The target is a WXG100 family type VII secretion target from Bacillaceae.

Target sequence: MGINVHAAHSQANKISHYASTLRDVQQHLVRARGNLNNGWQAEEMLYVNQAIEQMSRDMAALASKLEGISSDVRSAANDINREEEAKAEREAKAKAEAEAKAKKAHDKK

Starting minibinder sequence: MPSSDRKERLAEALGRLVRQILRILRRNGFDDPDLLALLKQMFERAMRKVFKAVYPDPDELERAVDRYMKRIFDA

The two are predicted to dock like this:
């Protein structure tokens, strides 16, 4: 049972969308930090800013990992598709050769 | 200003931010349970770092992290 190439591309697209969503969250975090920095800076808000920066780095790292997984899934699906096409070509050639041999045998009689 | 008031304001600010993040995720159909569990761990780690600066007693810190994580994710 081979993998469905269309299903693999659909899954890769879904993974890419997850990565894009995490980058949207990262942009929201950057804006939230900027808005805090426009007001009073209290000692406690420094710790909130540090947490925001940590979460932003974590989101970017996860998004990058998901982008890599999506790329790997696409590559694997493309490799499988090429292998299936090569197999189908070999089978079609073998069938055509068998039919020609049978026709040749038939025509002798 | 009383220190408990500062602790509550800090926790509320962090809670609002995490809830805004959860709205973005929900709006975009980010529903993979394994990815959500990973994000929950990342939020807990960030929350613990902030709360460590405010709750120096380890038992109080653990209770505060548990309370706010439940408020955000079990509500």
């Amino acid at each position: 049972m081979g993998i469905n190439v269309h299903a693999a591309h659909s899954q890769a697209n879904k993974i890419s969308h997850y990565a894009s969503t995490l980058r949207d969250v990262q942009q929201h975090l950057v804006r939230a930090r900027g808005n805090l920095n426009n007001g009073w800076q209290a000692e406690e808000m420094l710790y909130v800013n540090q947490a925001i920066e940590q979460m932003s780095r974590d989101m970017a790292a996860l998004a990058s990992k998901l982008e890599g997984i999506s790329s790997d899934v696409r590559s694997a699906a493309n490799d499988i598709n090429r292998e299936e096409e090569a197999k189908a070509e070999r089978e079609a050639k073998a069938k055509a050769e068998a039919e020609a041999k049978a026709k040749k045998a038939h025509d002798k009689k | 200003m009383p220190s408990s008031d500062r602790k509550e304001r800090l926790a509320e600010a962090l809670g609002r931010l995490v809830r805004q993040i959860l709205r973005i995720l929900r709006r975009n159909g980010f529903d993979d349970p394994d990815l959500l569990a990973l994000l929950k761990q990342m939020f807990e780690r960030a929350m613990r770092k902030v709360f460590k600066a405010v709750y120096p007693d380890p038992d109080e810190l653990e209770r505060a992290v548990d309370r706010y994580m439940k408020r955000i994710f079990d509500a």

Every structure here, and the effect of every replacement, is predicted by computation rather than measured.

## Trial 1: G29M and D31W

Does the G29M/D31W variant outperform its parent, the starting design, at binding? No, it is predicted to underperform badly. In the binder's loop, G29 grazes target Y18 and D31 hydrogen-bonds to it. Losing glycine's flexibility or aspartate's hydrogen bond could unsettle the loop, but the variant cannot be placed reliably on the target.

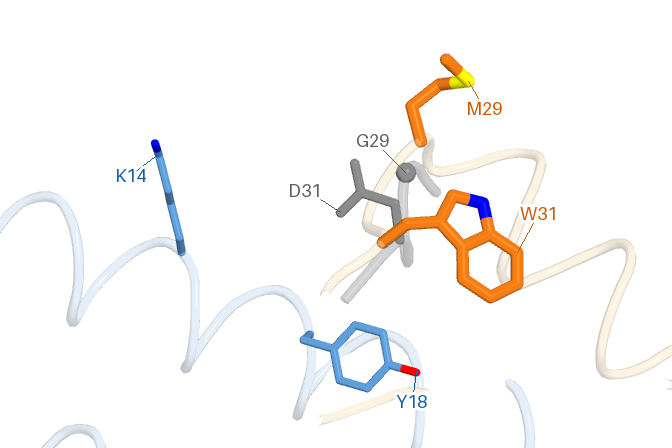
Binder replacements G29M and D31W, old side chains in gray and new in orange, with target K14 and Y18 in blue. In every panel, a dashed line is a polar contact in that particular model; the text follows the consensus of the predictions, so the two can differ.

## Trial 2: I21M and A53D

Are I21M and A53D likely to hurt the interaction? Yes, the predicted damage is large. Binder I21, on helix 1, rests against target V25 and L29, while A53, on helix 2, meets target Y47. A charge beside that aromatic ring may be costly, though there is no trustworthy model of the new complex to check.

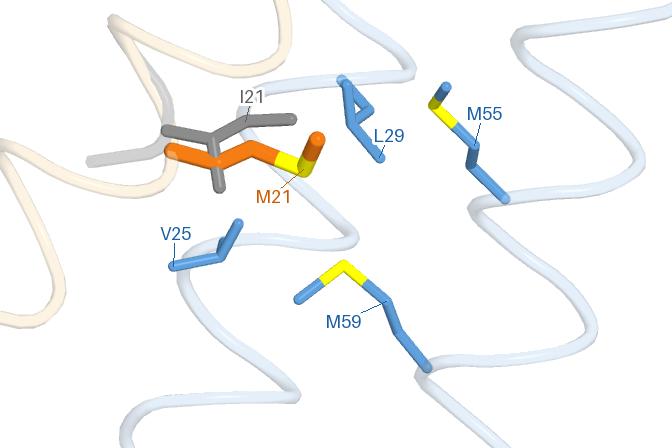
Binder I21M with target V25, L29, M55 and M59.

## Trial 3: F30M and M42I

Does the design bind better with F30M and M42I? No, predicted binding is worse. In the binder's loop, M30 keeps phenylalanine's contacts with target Y18, T21 and L22. On helix 2, I42 retains target D58 and adds M55. Elsewhere, binder L10, D32 and L35 lose target E44, Y18 and L66, respectively. A flexible methionine may brace the loop less well than a ring.

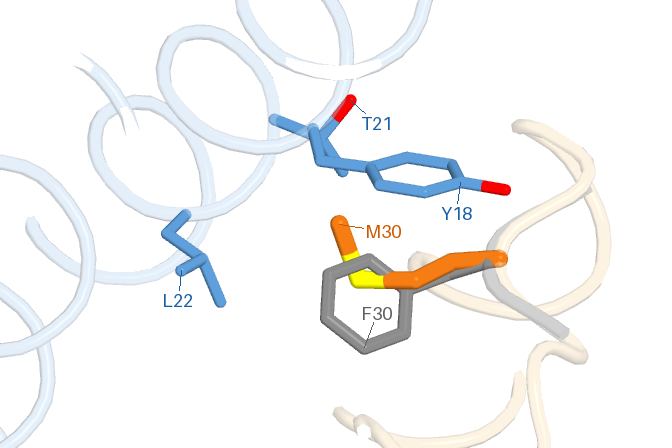
Binder F30M with target Y18, T21 and L22.

## Trial 4: L25N and N28H

Do L25N and N28H make the binder stick better? No, they make predicted binding far worse. On the parent's helix 1, L25 brushes target T21, L22 and V25, while N28 touches T21 and shares a backbone hydrogen bond with target H17. Polar asparagine may suit the greasy surroundings of position 25 poorly, but the new arrangement is too uncertain to read.

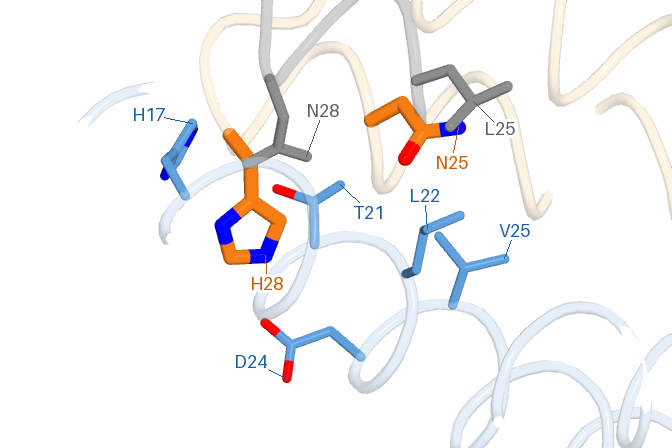
Binder L25N and N28H with target H17, T21, L22, D24 and V25.

## Trial 5: L17V and K49M

Would the L17V/K49M variant bind less well than the parent? No, it is predicted to bind better, and becomes the new parent. On binder helix 1, the smaller V17 keeps target I52 but gives up L29. On helix 2, M49 trades lysine's hydrogen bond to target Q54 for packing against Q50, A51 and Q54, while binder V50 shifts from target Y47 to V48. Methionine's broader packing is a plausible benefit, though neither replacement is tested alone.

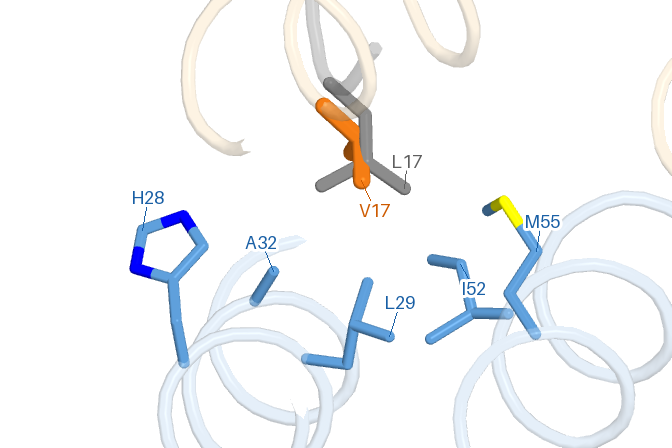
Binder L17V with target H28, L29, A32, I52 and M55.

## Trial 6: L10F and L25F

Does the L10F/L25F variant outperform the parent? No, its computed binding falls far short. Both rings gain contacts from binder helix 1: F10 adds target W40 to E44, and F25 presses against target T21, L22, V25 and M59, where leucine made only glancing contact. Binder L39, however, loses target L22. The extra bulk may disturb the fit between helices.

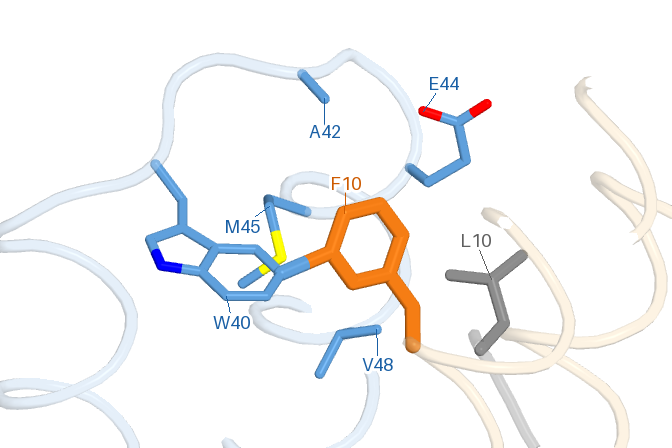
Binder L10F with target W40, A42, E44, M45 and V48.

## Trial 7: L35V and V50L

Should we expect L35V and V50L to harm the interaction? Yes, the model suggests severe harm. On binder helix 2, L35 lies against target Y18, L62 and L66, and V50 against target V48. Shortening one side chain could leave a gap and lengthening the other could cause crowding, but no dependable bound structure emerges to confirm either.

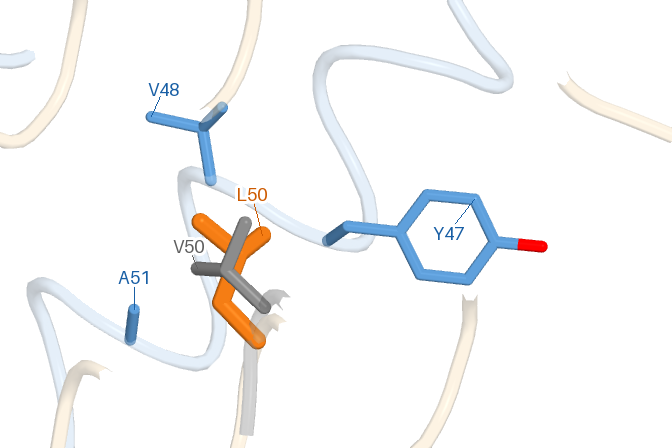
Binder V50L with target Y47, V48 and A51.

## Trial 8: M42I and A53H

Is binding better with M42I and A53H? Yes, it is predicted to improve, and both join L17V and K49M in the parent. Binder I42 keeps target D58 and exchanges L62 for M55. H53 meets target Y47 as alanine did, now offering a ring. Binder I21 also gains target M55, and R45 gains target Q54. Since M42I fares worse alongside F30M, its companions appear to matter.

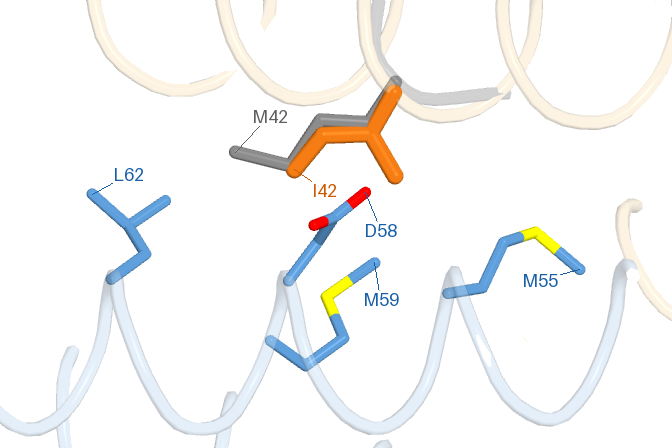
Binder M42I with target M55, D58, M59 and L62.

## Trial 9: L14I and A46G

Do L14I and A46G tighten the binder's hold? No, modelled binding is much weaker. Position 14, on binder helix 1, only skims the target either way. On helix 2, G46 loses alanine's packing against target M55, which also parts from binder I21 and F43, although V18 picks it up. Glycine removes a methyl group and may loosen the helix too.

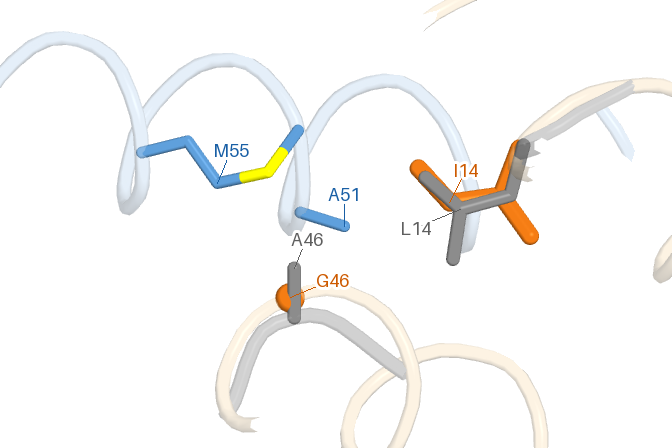
Binder L14I and A46G with target A51 and M55.

## Trial 10: Q20R and I21Q

Would the Q20R/I21Q variant bind less well than the parent? Yes, less well, by prediction. Binder Q20, on helix 1, leans on target H28 and hydrogen-bonds to it, whereas R20 finds no lasting partner. Binder Q21 still reaches target V25 and L29 but loses M55. The missing hydrogen bond and an amide among hydrophobic residues could both contribute.

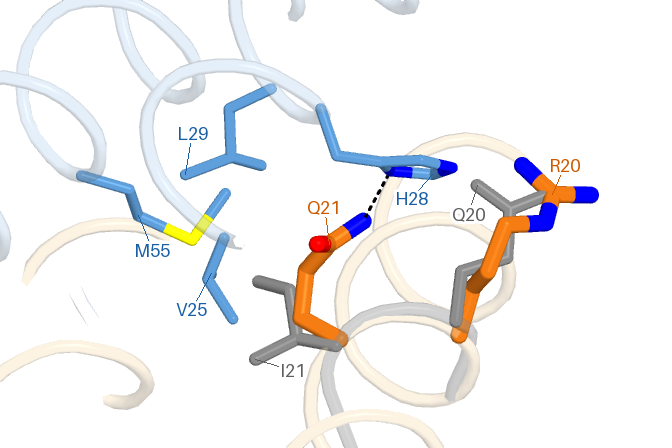
Binder Q20R and I21Q with target V25, H28, L29 and M55.

## Trial 11: L10M and R45K

Does the L10M/R45K variant beat the parent at binding? No, they are predicted to perform alike, so the parent stays. Binder M10 keeps target E44 and extends to Y47 and V48, without evident benefit. On helix 2, K45 preserves arginine's contact with target Q54 and salt bridge to D58, suggesting that either positive side chain serves.

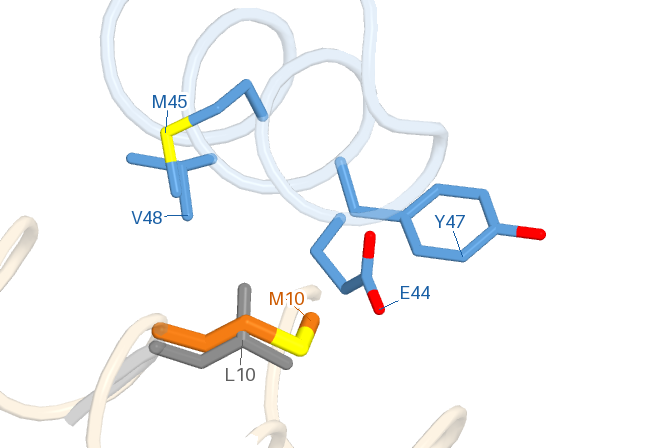
Binder L10M with target E44, M45, Y47 and V48.

## Trial 12: L25K and M49F

Are L25K and M49F likely to weaken the interaction? Yes, the expected loss is large. Binder K25 loses leucine's light touch on the target, and F49 keeps target Q50 but not A51 or Q54. The hydrogen bonds from binder Q20 and N28 to target H28 and H17 also vanish. A charge near the hydrophobic face may displace helix 1, or the rigid ring may fit less well than methionine.

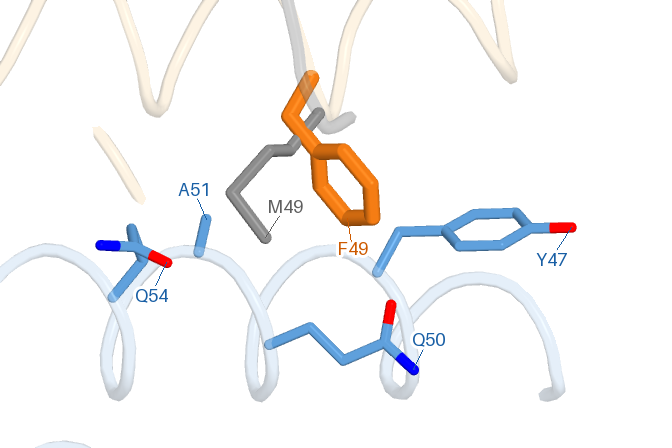
Binder M49F with target Y47, Q50, A51 and Q54.

## Trial 13: I21S and Y68N

Does the design bind better with I21S and Y68N? No, predicted binding is about the same, and neither is kept. Binder S21 gives up target V25, L29 and M55 but hydrogen-bonds to target H28 in place of binder Q20. Binder V17 gains target A32 and a backbone hydrogen bond with H28, which may compensate. Position 68, on binder helix 3, has no regular target contact in either form.

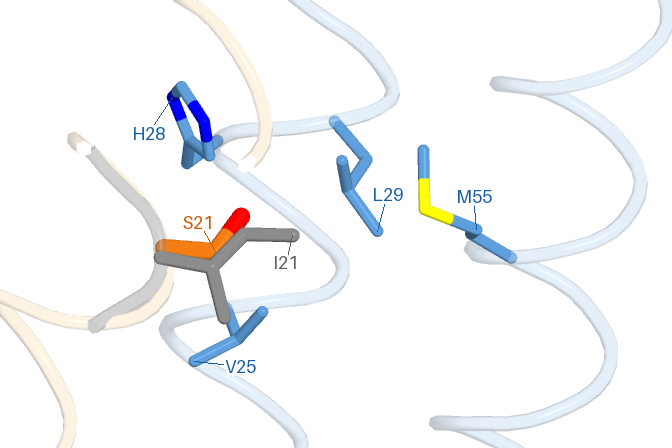
Binder I21S with target V25, H28, L29 and M55.

## Trial 14: A13K and I42V

Do A13K and I42V help the binder stick? No, computed binding stays roughly level, and the parent is unchanged. On binder helix 1, K13 loses alanine's contact with target M45 and merely grazes E44 and V48. Binder V42 holds target M55 and D58 as isoleucine does, so a smaller branched side chain seems sufficient.

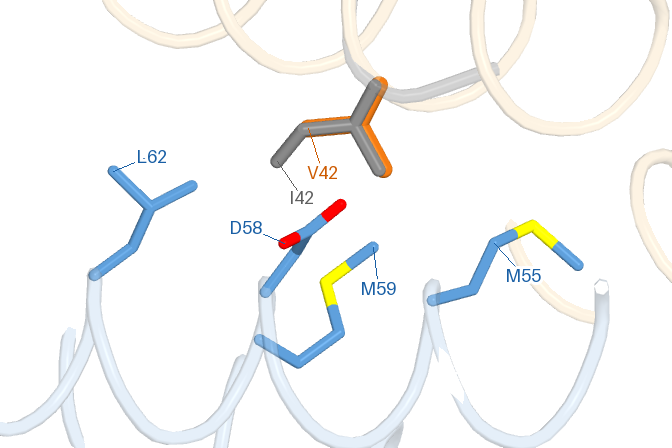
Binder I42V with target M55, D58, M59 and L62.

## Trial 15: L10K and A13T

Would the L10K/A13T variant bind more weakly than the parent? No, it is expected to bind about as well, and is not carried forward. Binder K10 touches target E44 and now V48, without forming a salt bridge. Binder T13 keeps target M45 and adds L36 and V48. This end of helix 1 seems tolerant of polar side chains.

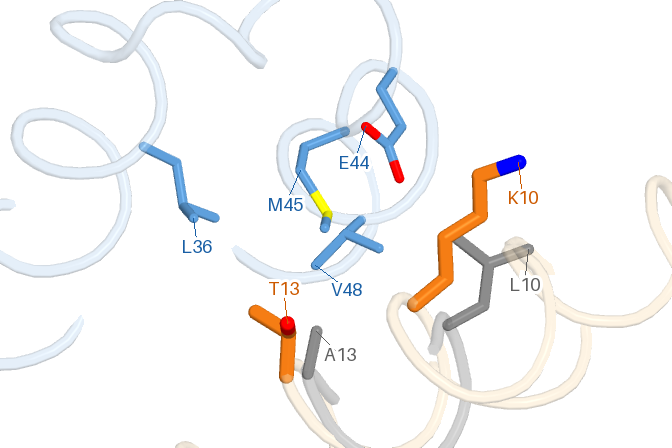
Binder L10K and A13T with target L36, E44, M45 and V48.

## Trial 16: I21F and L25V

Does the I21F/L25V variant outperform the parent? No, it underperforms by a wide margin in predicted binding. Binder F21 keeps target V25 but swaps L29 and M55 for M59, while the valine at binder position 25 only brushes target V25. Binder N28 loses its backbone hydrogen bond with target H17, and L39 loses target L22. Redistributing bulk may alter how helix 1 sits.

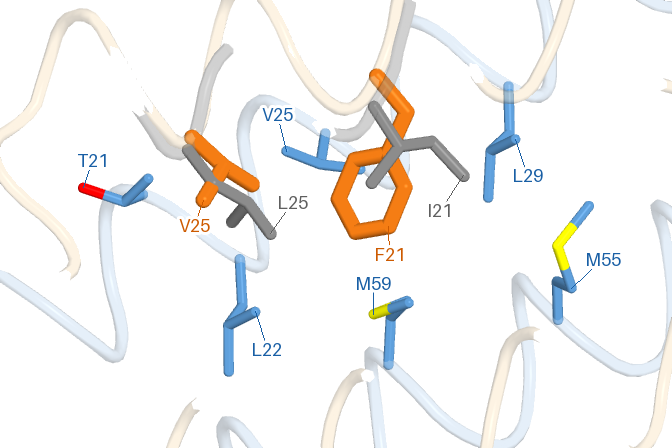
Binder I21F and L25V with target T21, L22, V25, L29, M55 and M59.

## Trial 17: D32M and M49T

Are D32M and M49T likely to hurt binding? Yes, the prediction is that they do. In the binder's loop, M32 touches target Y18 as aspartate does. Binder T49 keeps target Q50 and A51 but replaces packing against Q54 with a hydrogen bond, and binder L39 loses target L22. As in trial 5, the design with methionine at 49 comes out ahead, perhaps because this surface favors flexible nonpolar packing.

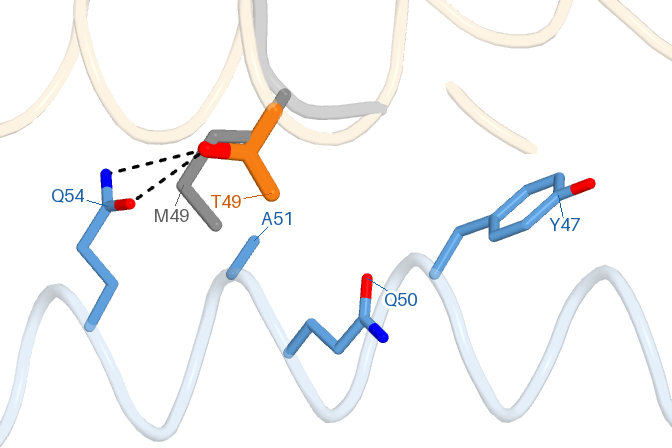
Binder M49T with target Y47, Q50, A51 and Q54.

## Trial 18: L10M and I21S

Is binding better with L10M and I21S? No, modelled binding is about the same, so the parent stands. Binder M10 adds target W40 and Y47 to E44. Binder S21 again exchanges hydrophobic packing for a hydrogen bond to target H28, while Q20 loses its own. The result echoes trials 11 and 13.

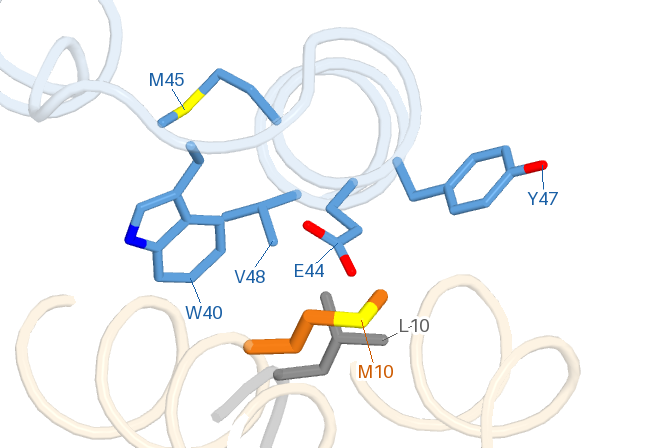
Binder L10M with target W40, E44, M45, Y47 and V48.

## What the predictions favor

The best design overall carries L17V, M42I, K49M and A53H. Its interface is confidently modelled, and it is predicted to bind better than the start.

Final sequence: MPSSDRKERLAEALGRVVRQILRILRRNGFDDPDLLALLKQIFERAMRMVFKHVYPDPDELERAVDRYMKRIFDA

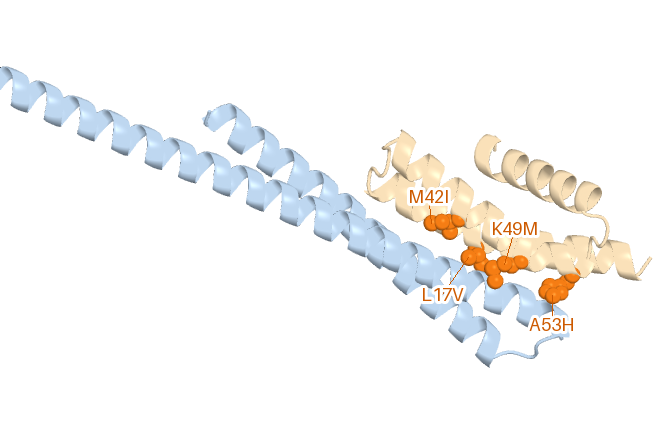
The final complex, with the target pale blue, the binder pale orange and side chains that differ from the start as orange spheres.

The predictions favor a largely hydrophobic binder face. V17, I21 and I24 cover target V25, L29 and I52; F30, L35 and L39 cover target Y18, L22 and M59; and I42, F43 and A46 gather around target M55. Polar links join binder R6, Q20, N28, D31 and R45 to target E44, H28, H17, Y18 and D58, respectively.

Because replacements come in pairs, single-position preferences remain inferences. On the binder, the predictions favor methionine at 49, isoleucine or valine at 42 together with histidine at 53, and either arginine or lysine at 45. Positions 10 and 13 allow some variety, and 21 accepts serine.

The predictions argue against bulky residues at binder positions 29 and 31, glycine at 46, and losing F30 or L35. Above all, they favor keeping L25: it makes only light contact with the target, yet every variant that replaces it is predicted to bind far worse.